The binder covers a surface of a BadM/Rrf2-like transcriptional regulator from Clostridia that is formed by two helices, a short strand and the adjoining loops. Nonpolar side chains lie among lysines and arginines on this face. All structures and outcomes described here are computed predictions, not measurements.

Target sequence: MLIPRIGLWGVNAIRLTRQGEYAVRCVLELARNYGKRLSTKDVANRQEIPAMFLTKILGRLISSGLVTSQRGPGGGIMLAKPPDAITLREVIESIEGPFALNECLGEAGQCGRKEHCKVHQVWWRAQQALLKELDVTLDRLI

Starting design, a 90-residue minibinder: SKIVEIKVFAWDEAEKDGKTEHTIIYRLIDDDGVEWFLNATFVDGELHFVLFNDDEVLERTLDAEGFNPAEDDETMNAYLAQFLRLVGVQ

The two are predicted to dock like this:
């Protein structure tokens, strides 16, 4: 069975991908050390993130404006904003894309039934409840 | 594939076994809009490139004796161009 959607509970329903999990570990490490820059090697070692995952994660986090990098001695990576200004949702969506519990809630999901579909409304409410829980700032998680 | 955008996202140094290891992370976009990530690691005169997307991993090590990646962007760009040519992504 393929994984048809993002989930928080493994391959069966709601589960972060491995990249999403590693991105959360990365930003929490940066949040704990906010005010100084860390090397990518230090973050990888401390949080047990494989180098290929960290490379992709950082590319996404930097392009989304959540992390900055500085060159040279004393350089490294740091959160672009204070930990109280970044939500867990922002981090996850920078890696996984916009969250959608079902295809009918996604960008490309034009379901012809959704105008009168009561199941669609249940999916919408469930998604909003989940997103509300993810709208926690990083300072609350360190 | 043909690269139309390259951006450096991270630079750092780490000490390992008494040797300085430099890491440079790039994000690349090809002409089909596919996003690639590149880890370039320099230690002991060797420059190791790992370029990947969701479908493929392309990897080469180049002899870069005498090179300082922290100070010589032109030489680094030349090695990057060489790597991209070797793996067929220009």
């Amino acid at each position: 069975m393929l994984i048809p959607r993002i989930g928080l509970w493994g391959v069966n329903a709601i589960r972060l991908t491995r990249q999403g999990e590693y991105a959360v570990r990365c930003v929490l490490e940066l949040a704990r050390n906010y005010g100084k820059r860390l090397s990518t090697k230090d973050v990888a070692n401390r949080q047990e993130i494989p180098a290929m995952f960290l490379t992709k994660i950082l590319g996404r986090l930097i392009s989304s404006g959540l992390v900055t990098s500085q060159r040279g001695p004393g350089g490294g990576i740091m959160l672009a904003k204070p930990p109280d200004a970044i939500t867990l949702r922002e981090v996850i969506e920078s890696i996984e894309g916009p969250f959608a519990l079902n295809e009918c809630l996604g960008e490309a999901g034009q379901c012809g039934r959704k105008e009168h579909c009561k199941v669609h409304q249940v999916w919408w409410r469930a998604q909003q409840a989940l997103l509300k829980e993810l709208d926690v700032t990083l300072d609350r998680l360190i | 594939s043909k690269i139309v955008e390259i951006k450096v996202f991270a630079w750092d140094e780490a000490e390992k076994d008494g040797k300085t290891e430099h890491t440079i992370i790039y994000r690349l976009i090809d002409d089909d809009g596919v996003e690639w990530f590149l880890n370039a690691t320099f230690v002991d005169g060797e420059l190791h490139f790992v370029l990947f997307n969701d479908d493929e991993v392309l990897e080469r090590t180049l002899d870069a004796e005498g090179f300082n990646p922290a100070e010589d962007d032109e030489t680094m760009n030349a090695y990057l161009a060489q790597f991209l040519r070797l793996v067929g992504v220009q």

The starting design meets the target mainly with its strands. Binder F9, I25, F37, V50, F52 and V57 lie against the target helix bearing M52, T55, K56, L58 and I62, while binder W11, D12 and N39 hydrogen-bond to target S69, T40 and T55, respectively. Binder E21, E35, D54 and D73 form salt bridges with target K41, R60, K56 and R71, in that order. This design is the first lead.

## Variant 1: D12→T

As a variant of the starting design, D12→T is predicted to be about as effective a binder. In the binder's first strand, D12 rests against target S39, T40 and G76 and hydrogen-bonds to both the backbone and side chain of T40. Threonine reproduces these contacts, suggesting that a short hydrogen-bonding group matters more here than negative charge. The change is not kept.

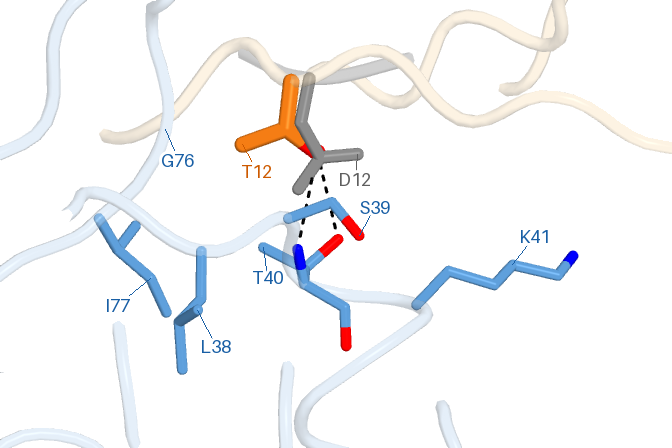
D12→T is shown with the old side chain in gray, the new one in orange and target L38, S39, T40, K41, G76 and I77 in blue. These views use one predicted model apiece and draw its polar contacts as dashes; the description keeps to bonds found in a majority of the models.

## Variant 2: A10→D

A10→D is expected to weaken binding. Binder A10, also in the first strand, grazes target I62, S69 and I77. The variant cannot be placed reliably on the target, but a carboxylate would plausibly be costly to shield from water beside two isoleucines. Alanine stays.

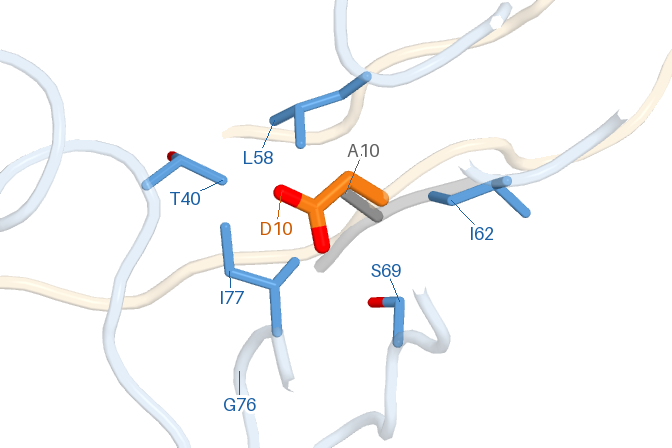
A10→D is laid onto the earlier design's pose, with target T40, L58, I62, S69, G76 and I77.

## Variant 3: R27→L, L38→K, E71→V

The predicted effect of R27→L, L38→K and E71→V on binding, judged against the current lead, is a reduction. Binder R27 in the second strand has no consistent target partner, while L38 in the third strand and E71 in a loop only brush target T55 and R71, respectively. These marginal contacts do not explain the loss, and the variant's binding geometry is uncertain. No single change can be blamed, and none is kept.

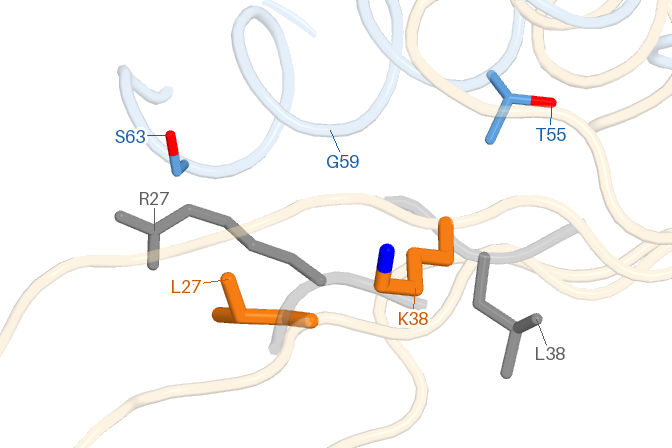
R27→L and L38→K are laid onto the earlier design's pose, with target T55, G59 and S63.

## Variant 4: I24→R

With I24→R, the design is predicted to be a stronger binder. Binder I24, in the second strand, makes no lasting target contact, whereas the arginine comes close to target R71. Elsewhere, binder W11 gains contact with target G72 but loses its backbone hydrogen bond to S69, and binder I25 gains contact with target T40. Neighbouring positive charges normally repel, so the benefit may come from the altered packing or from the ability of arginine's flat guanidinium groups to stack. This variant becomes the current lead.

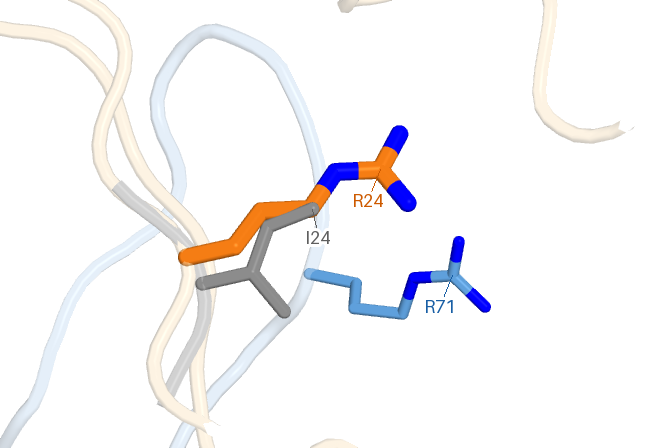
I24→R is shown with target R71.

## Variant 5: F9→P

F9→P is expected to weaken binding greatly. In the current lead, binder F9 in the first strand lies against target G59 and I62 and makes a backbone hydrogen bond to S69. Proline removes the aromatic ring, lacks an amide hydrogen and fits strands poorly, any of which could explain why no dependable complex emerges. Phenylalanine is retained.

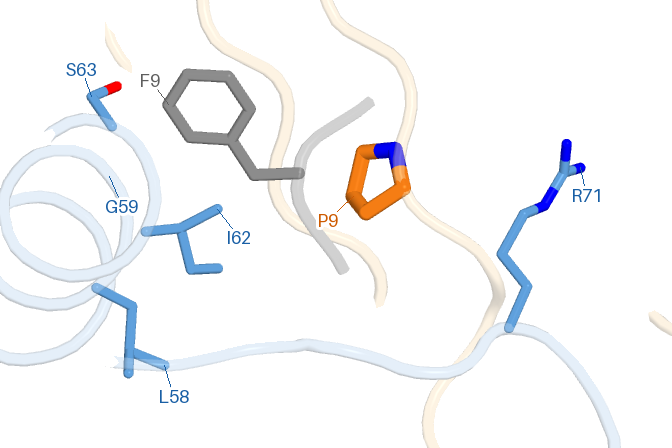
F9→P is laid onto the earlier design's pose, with target L58, G59, I62, S63 and R71.

## Variant 6: E21→D, R24→K, V57→A

The computed effect of E21→D, R24→K and V57→A on binding is a large reduction. In the current lead, binder E21 in the second strand forms a salt bridge with target K41, binder R24 sits near target R71, and binder V57 in the fifth strand skims target M52. The shorter aspartate might reach the lysine less easily, but the variant's placement is unresolved and the three effects cannot be separated here. All are dropped.

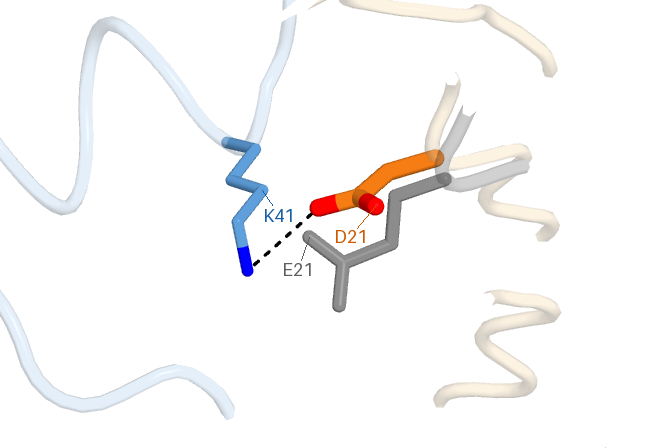
E21→D is shown with target K41.

## Variant 7: E21→Q, L38→Q, F52→V

Carrying E21→Q, L38→Q and F52→V, the design is modelled as a far weaker binder. The first change removes a charge paired with target K41, and the second makes a position at the fringe of target T55 polar. The third shrinks a ring in the binder's fourth strand that covers target M52, T55 and K56. Lost charge pairing and lost packing are both plausible causes, with no trustworthy structure to distinguish them. The current lead stands.

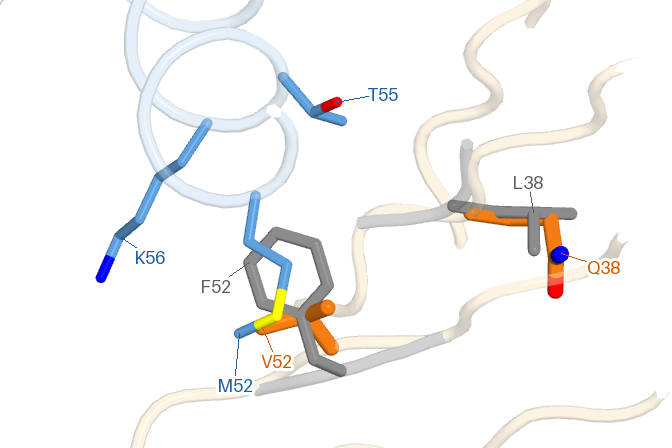
F52→V and L38→Q are laid onto the earlier design's pose, with target M52, T55 and K56.

## Variant 8: E13→H

E13→H is expected to weaken binding. Binder E13, in the first strand, has only glancing contact with target S39 and P73, and the variant has no well-defined docking. The contacts offer little explanation, although losing an acid may reduce attraction to this basic surface. Glutamate stays.

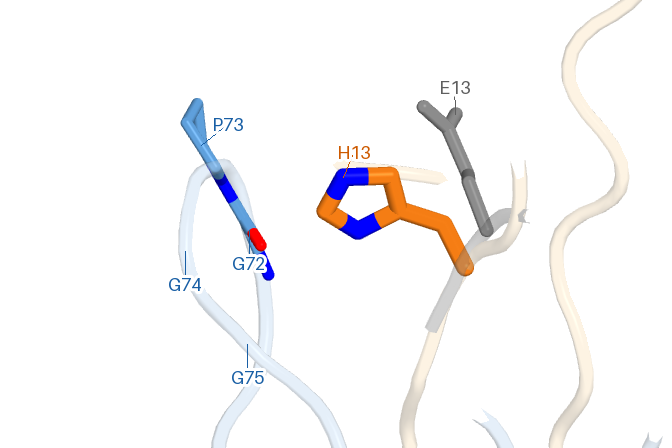
E13→H is shown with target G72, P73, G74 and G75.

## Variant 9: V50→F

Judged against the current lead, the predicted effect of V50→F is a reduction in binding. Binder V50, in the fourth strand, sits against target M52. Phenylalanine is also nonpolar but much larger and may crowd the methionine, though the modelled complex is too uncertain to show this. The change is set aside.

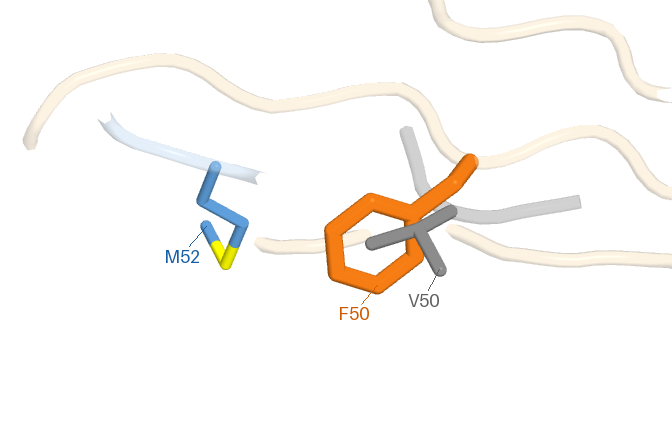
V50→F is shown with target M52.

## Variant 10: R24→K

As a variant of the current lead, R24→K is predicted to be a far weaker binder. Lysine preserves the positive charge that binder R24 holds near target R71, yet no reliable binding mode is found. It may keep the repulsion while losing some compensating property of the guanidinium group. This change alone could account for the loss in variant 6, although that does not clear the other two. Arginine is retained.

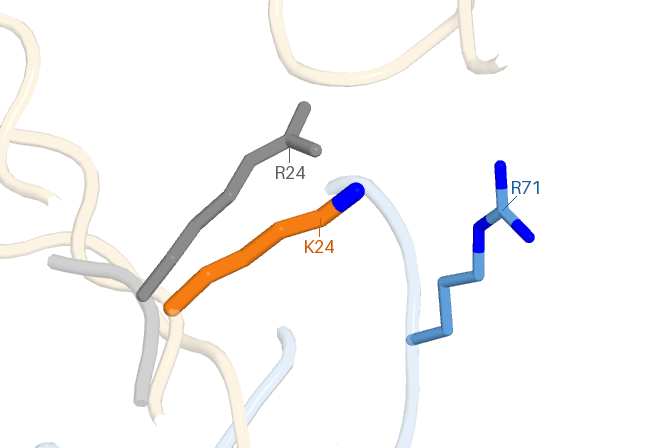
R24→K is shown with target R71.

## Variant 11: A14→V

A14→V is expected to weaken binding. Binder A14, in the first strand, lies against target K41, the salt-bridge partner of binder E21. The variant's position on the target is uncertain, but a larger, branched side chain may leave too little room for that lysine. Alanine stays.

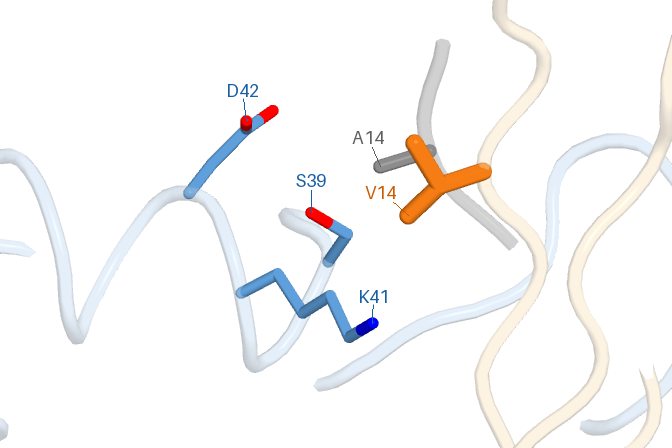
A14→V is shown with target S39, K41 and D42.

## Variant 12: R24→Q

The modelled effect of R24→Q on binding is a reduction. Glutamine only grazes target R71, and binder W11 and D12 lose contact with target G72 and G76, respectively. Removing the like charge therefore brings no net benefit. Since isoleucine, lysine and glutamine all fall short, arginine's particular reach and shape seem to matter, and it is kept.

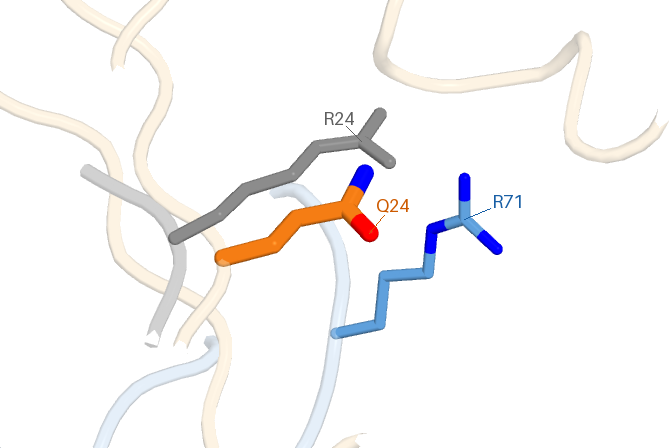
R24→Q is shown with target R71.

## Variant 13: K16→E

With K16→E, the design is predicted to be a stronger binder than the current lead. Binder K16, in the first strand, places a positive charge near target K41. Glutamate instead lies against that lysine and forms a salt bridge with it, so the gain probably comes from turning repulsion into attraction. This variant, carrying both R24 and E16, becomes the current lead.

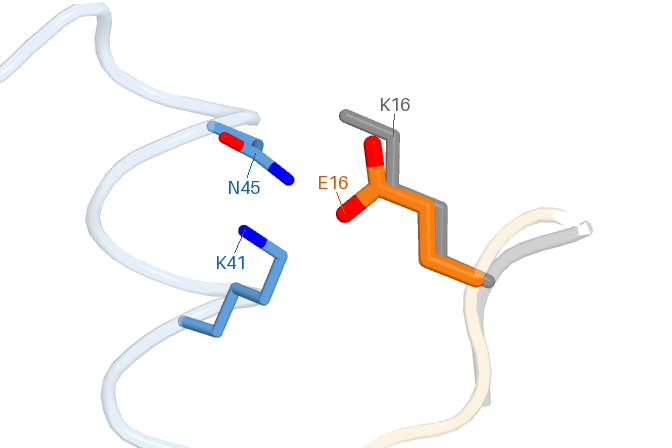
K16→E is shown with target K41 and N45.

## Variant 14: F9→Q, A14→N, L38→Q

Together, F9→Q, A14→N and L38→Q are expected to weaken binding sharply. Polar amides replace binder F9 against target G59 and I62, binder A14 against target K41, and binder L38 at the edge of target T55. No convincing complex is obtained. Loss of nonpolar packing is a reasonable inference, but it cannot be assigned to one position. None of the changes is kept.

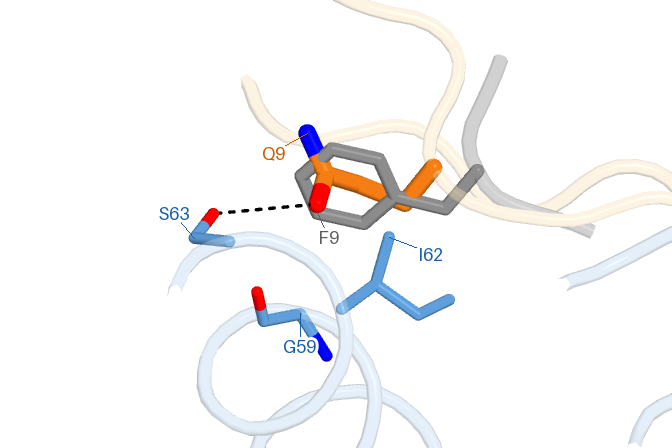
F9→Q is shown with target G59, I62 and S63.

## Variant 15: N39→T

The computed effect of N39→T on binding is a reduction. Binder N39, in the third strand, hydrogen-bonds to target T55, and threonine does the same. The contacts thus leave the loss unexplained, although the shorter side chain may make the bond with poorer geometry. Asparagine is retained.

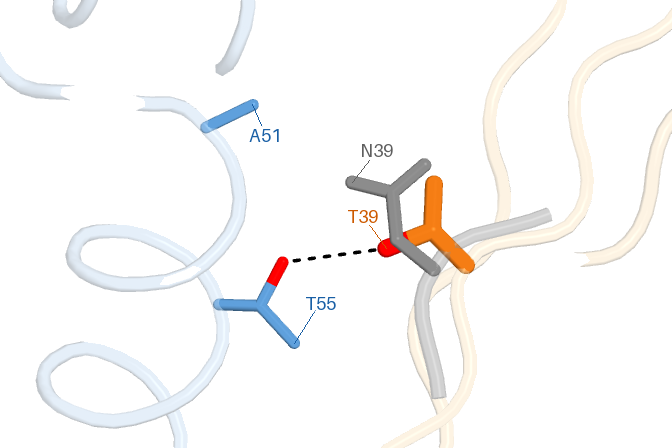
N39→T is shown with target A51 and T55.

## Variant 16: T23→S

As a variant of the current lead, T23→S is predicted to be a weaker binder. Binder T23, in the second strand, lightly touches target T40, while serine has no persistent contact. Binder F9 also loses its backbone hydrogen bond to target S69, and binder D12 its contact with target G76. Threonine's branched side chain favours strands and may help hold the neighbouring interface in place. It stays.

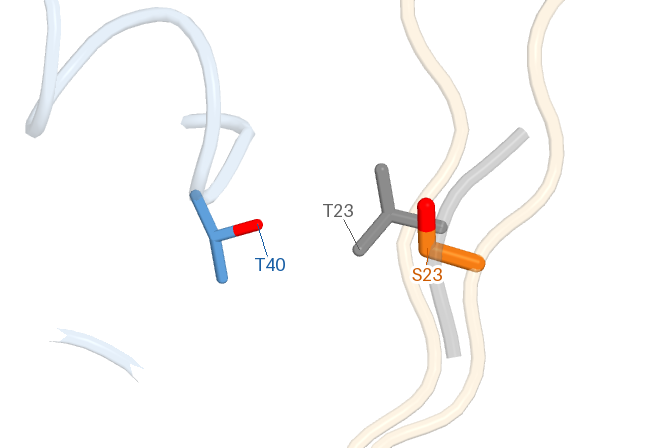
T23→S is shown with target T40.

## Variant 17: D17→N, I25→M, F67→S

Together, D17→N, I25→M and F67→S are expected to improve binding greatly. Binder positions 17 and 67 lie in loops and have no regular target contact before or after. In the second strand, binder M25 meets target T40 and T55, as isoleucine does. The differences appear elsewhere: binder F9 gains packing against target T55 and L58, and binder D12 gains a hydrogen bond to the backbone of target K41. In exchange, F9 loses its backbone bond to target S69, D12 its contact with target G76, and binder E21 its packing against target K41, though that salt bridge persists.

Flexible methionine may let the sheet settle more favourably against the target, but indirect effects of the loop changes cannot be excluded. All three are carried forward in the new lead.

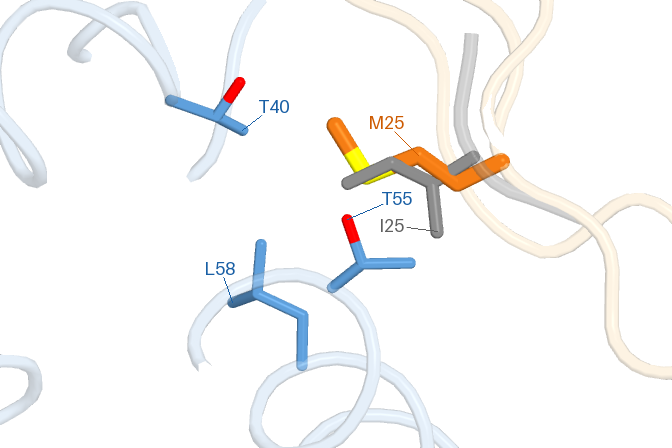
I25→M is shown with target T40, T55 and L58.

## Variant 18: A10→G

The predicted effect of A10→G on binding is a reduction. Binder A10 brushes target I62 and S69, and glycine keeps only the latter contact. Binder M25 gains contact with target L58, but binder D12 loses its hydrogen bond to the backbone of target K41. Taken with A10→D, this suggests that a small nonpolar group suits the site, steadying the strand without introducing charge. Alanine is retained.

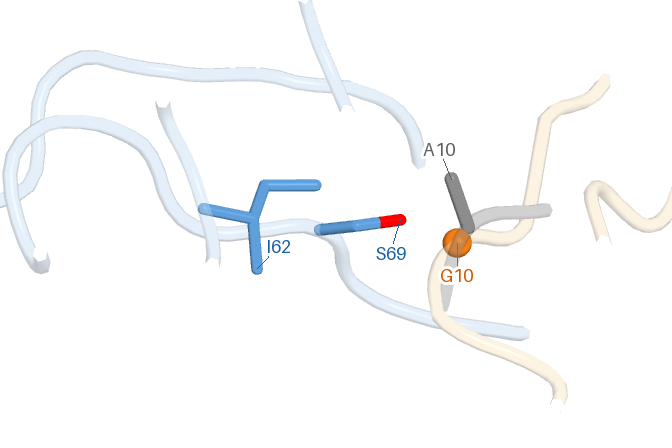
A10→G is shown with target I62 and S69.

## Variant 19: D12→M, E16→Q, F37→Y

Carrying D12→M, E16→Q and F37→Y, the design is modelled as a far weaker binder. Binder M12 lies against target S39, T40, G76 and I77 but makes none of aspartate's hydrogen bonds to T40 and K41. Binder Q16 loses the salt bridge to target K41, while binder Y37 in the third strand keeps phenylalanine's contacts with target T55 and K56. Binder R27 also no longer sits near the like charge of target R60. The lost polar interactions are the likeliest cause, though no change is isolated, and none is kept.

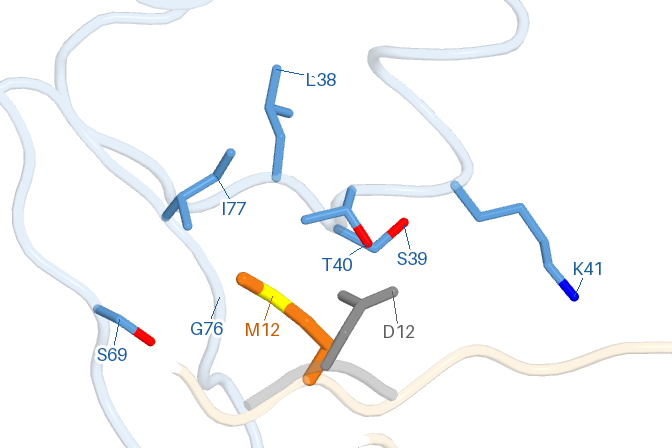
D12→M is shown with target L38, S39, T40, K41, S69, G76 and I77.

## Final design

The best design overall is variant 17, which differs from the start by K16→E, D17→N, I24→R, I25→M and F67→S. It is predicted to bind far better than the starting design, and its interface is modelled with confidence.

Final sequence: SKIVEIKVFAWDEAEENGKTEHTRMYRLIDDDGVEWFLNATFVDGELHFVLFNDDEVLERTLDAEGSNPAEDDETMNAYLAQFLRLVGVQ

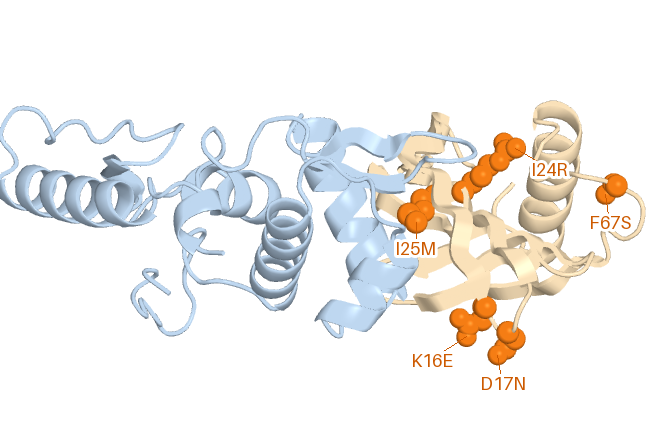
The whole final complex is shown with the target in pale blue, the binder in pale orange and the side chains that differ from the start as orange spheres.

The predictions favour a sheet that lays nonpolar side chains along the target helix from M52 to G59, with aromatic rings at binder positions 9, 37 and 52 and an asparagine at 39 bonding to target T55. Methionine at binder position 25 is favoured in combination with N17 and S67. Acids answer the surrounding positive charges: binder E16 and E21 pair with target K41, and binder E35, D54 and D73 with target R60, K56 and R71, although these last three pairs are never varied. Binder position 12 suits a short hydrogen-bonding residue facing target T40, either aspartate or, in the starting design, threonine. Binder position 24 is an exception to charge matching, with arginine preferred over every alternative tried despite nearby target R71.

The predictions disfavour, on the binder, proline at 9, aspartate or glycine in place of A10, added bulk at A14 or V50, and lysine at 16 or 24. They also argue against histidine at 13 and against seemingly mild changes such as T23→S and N39→T, and variants that give up several packing or polar contacts at once fare especially poorly.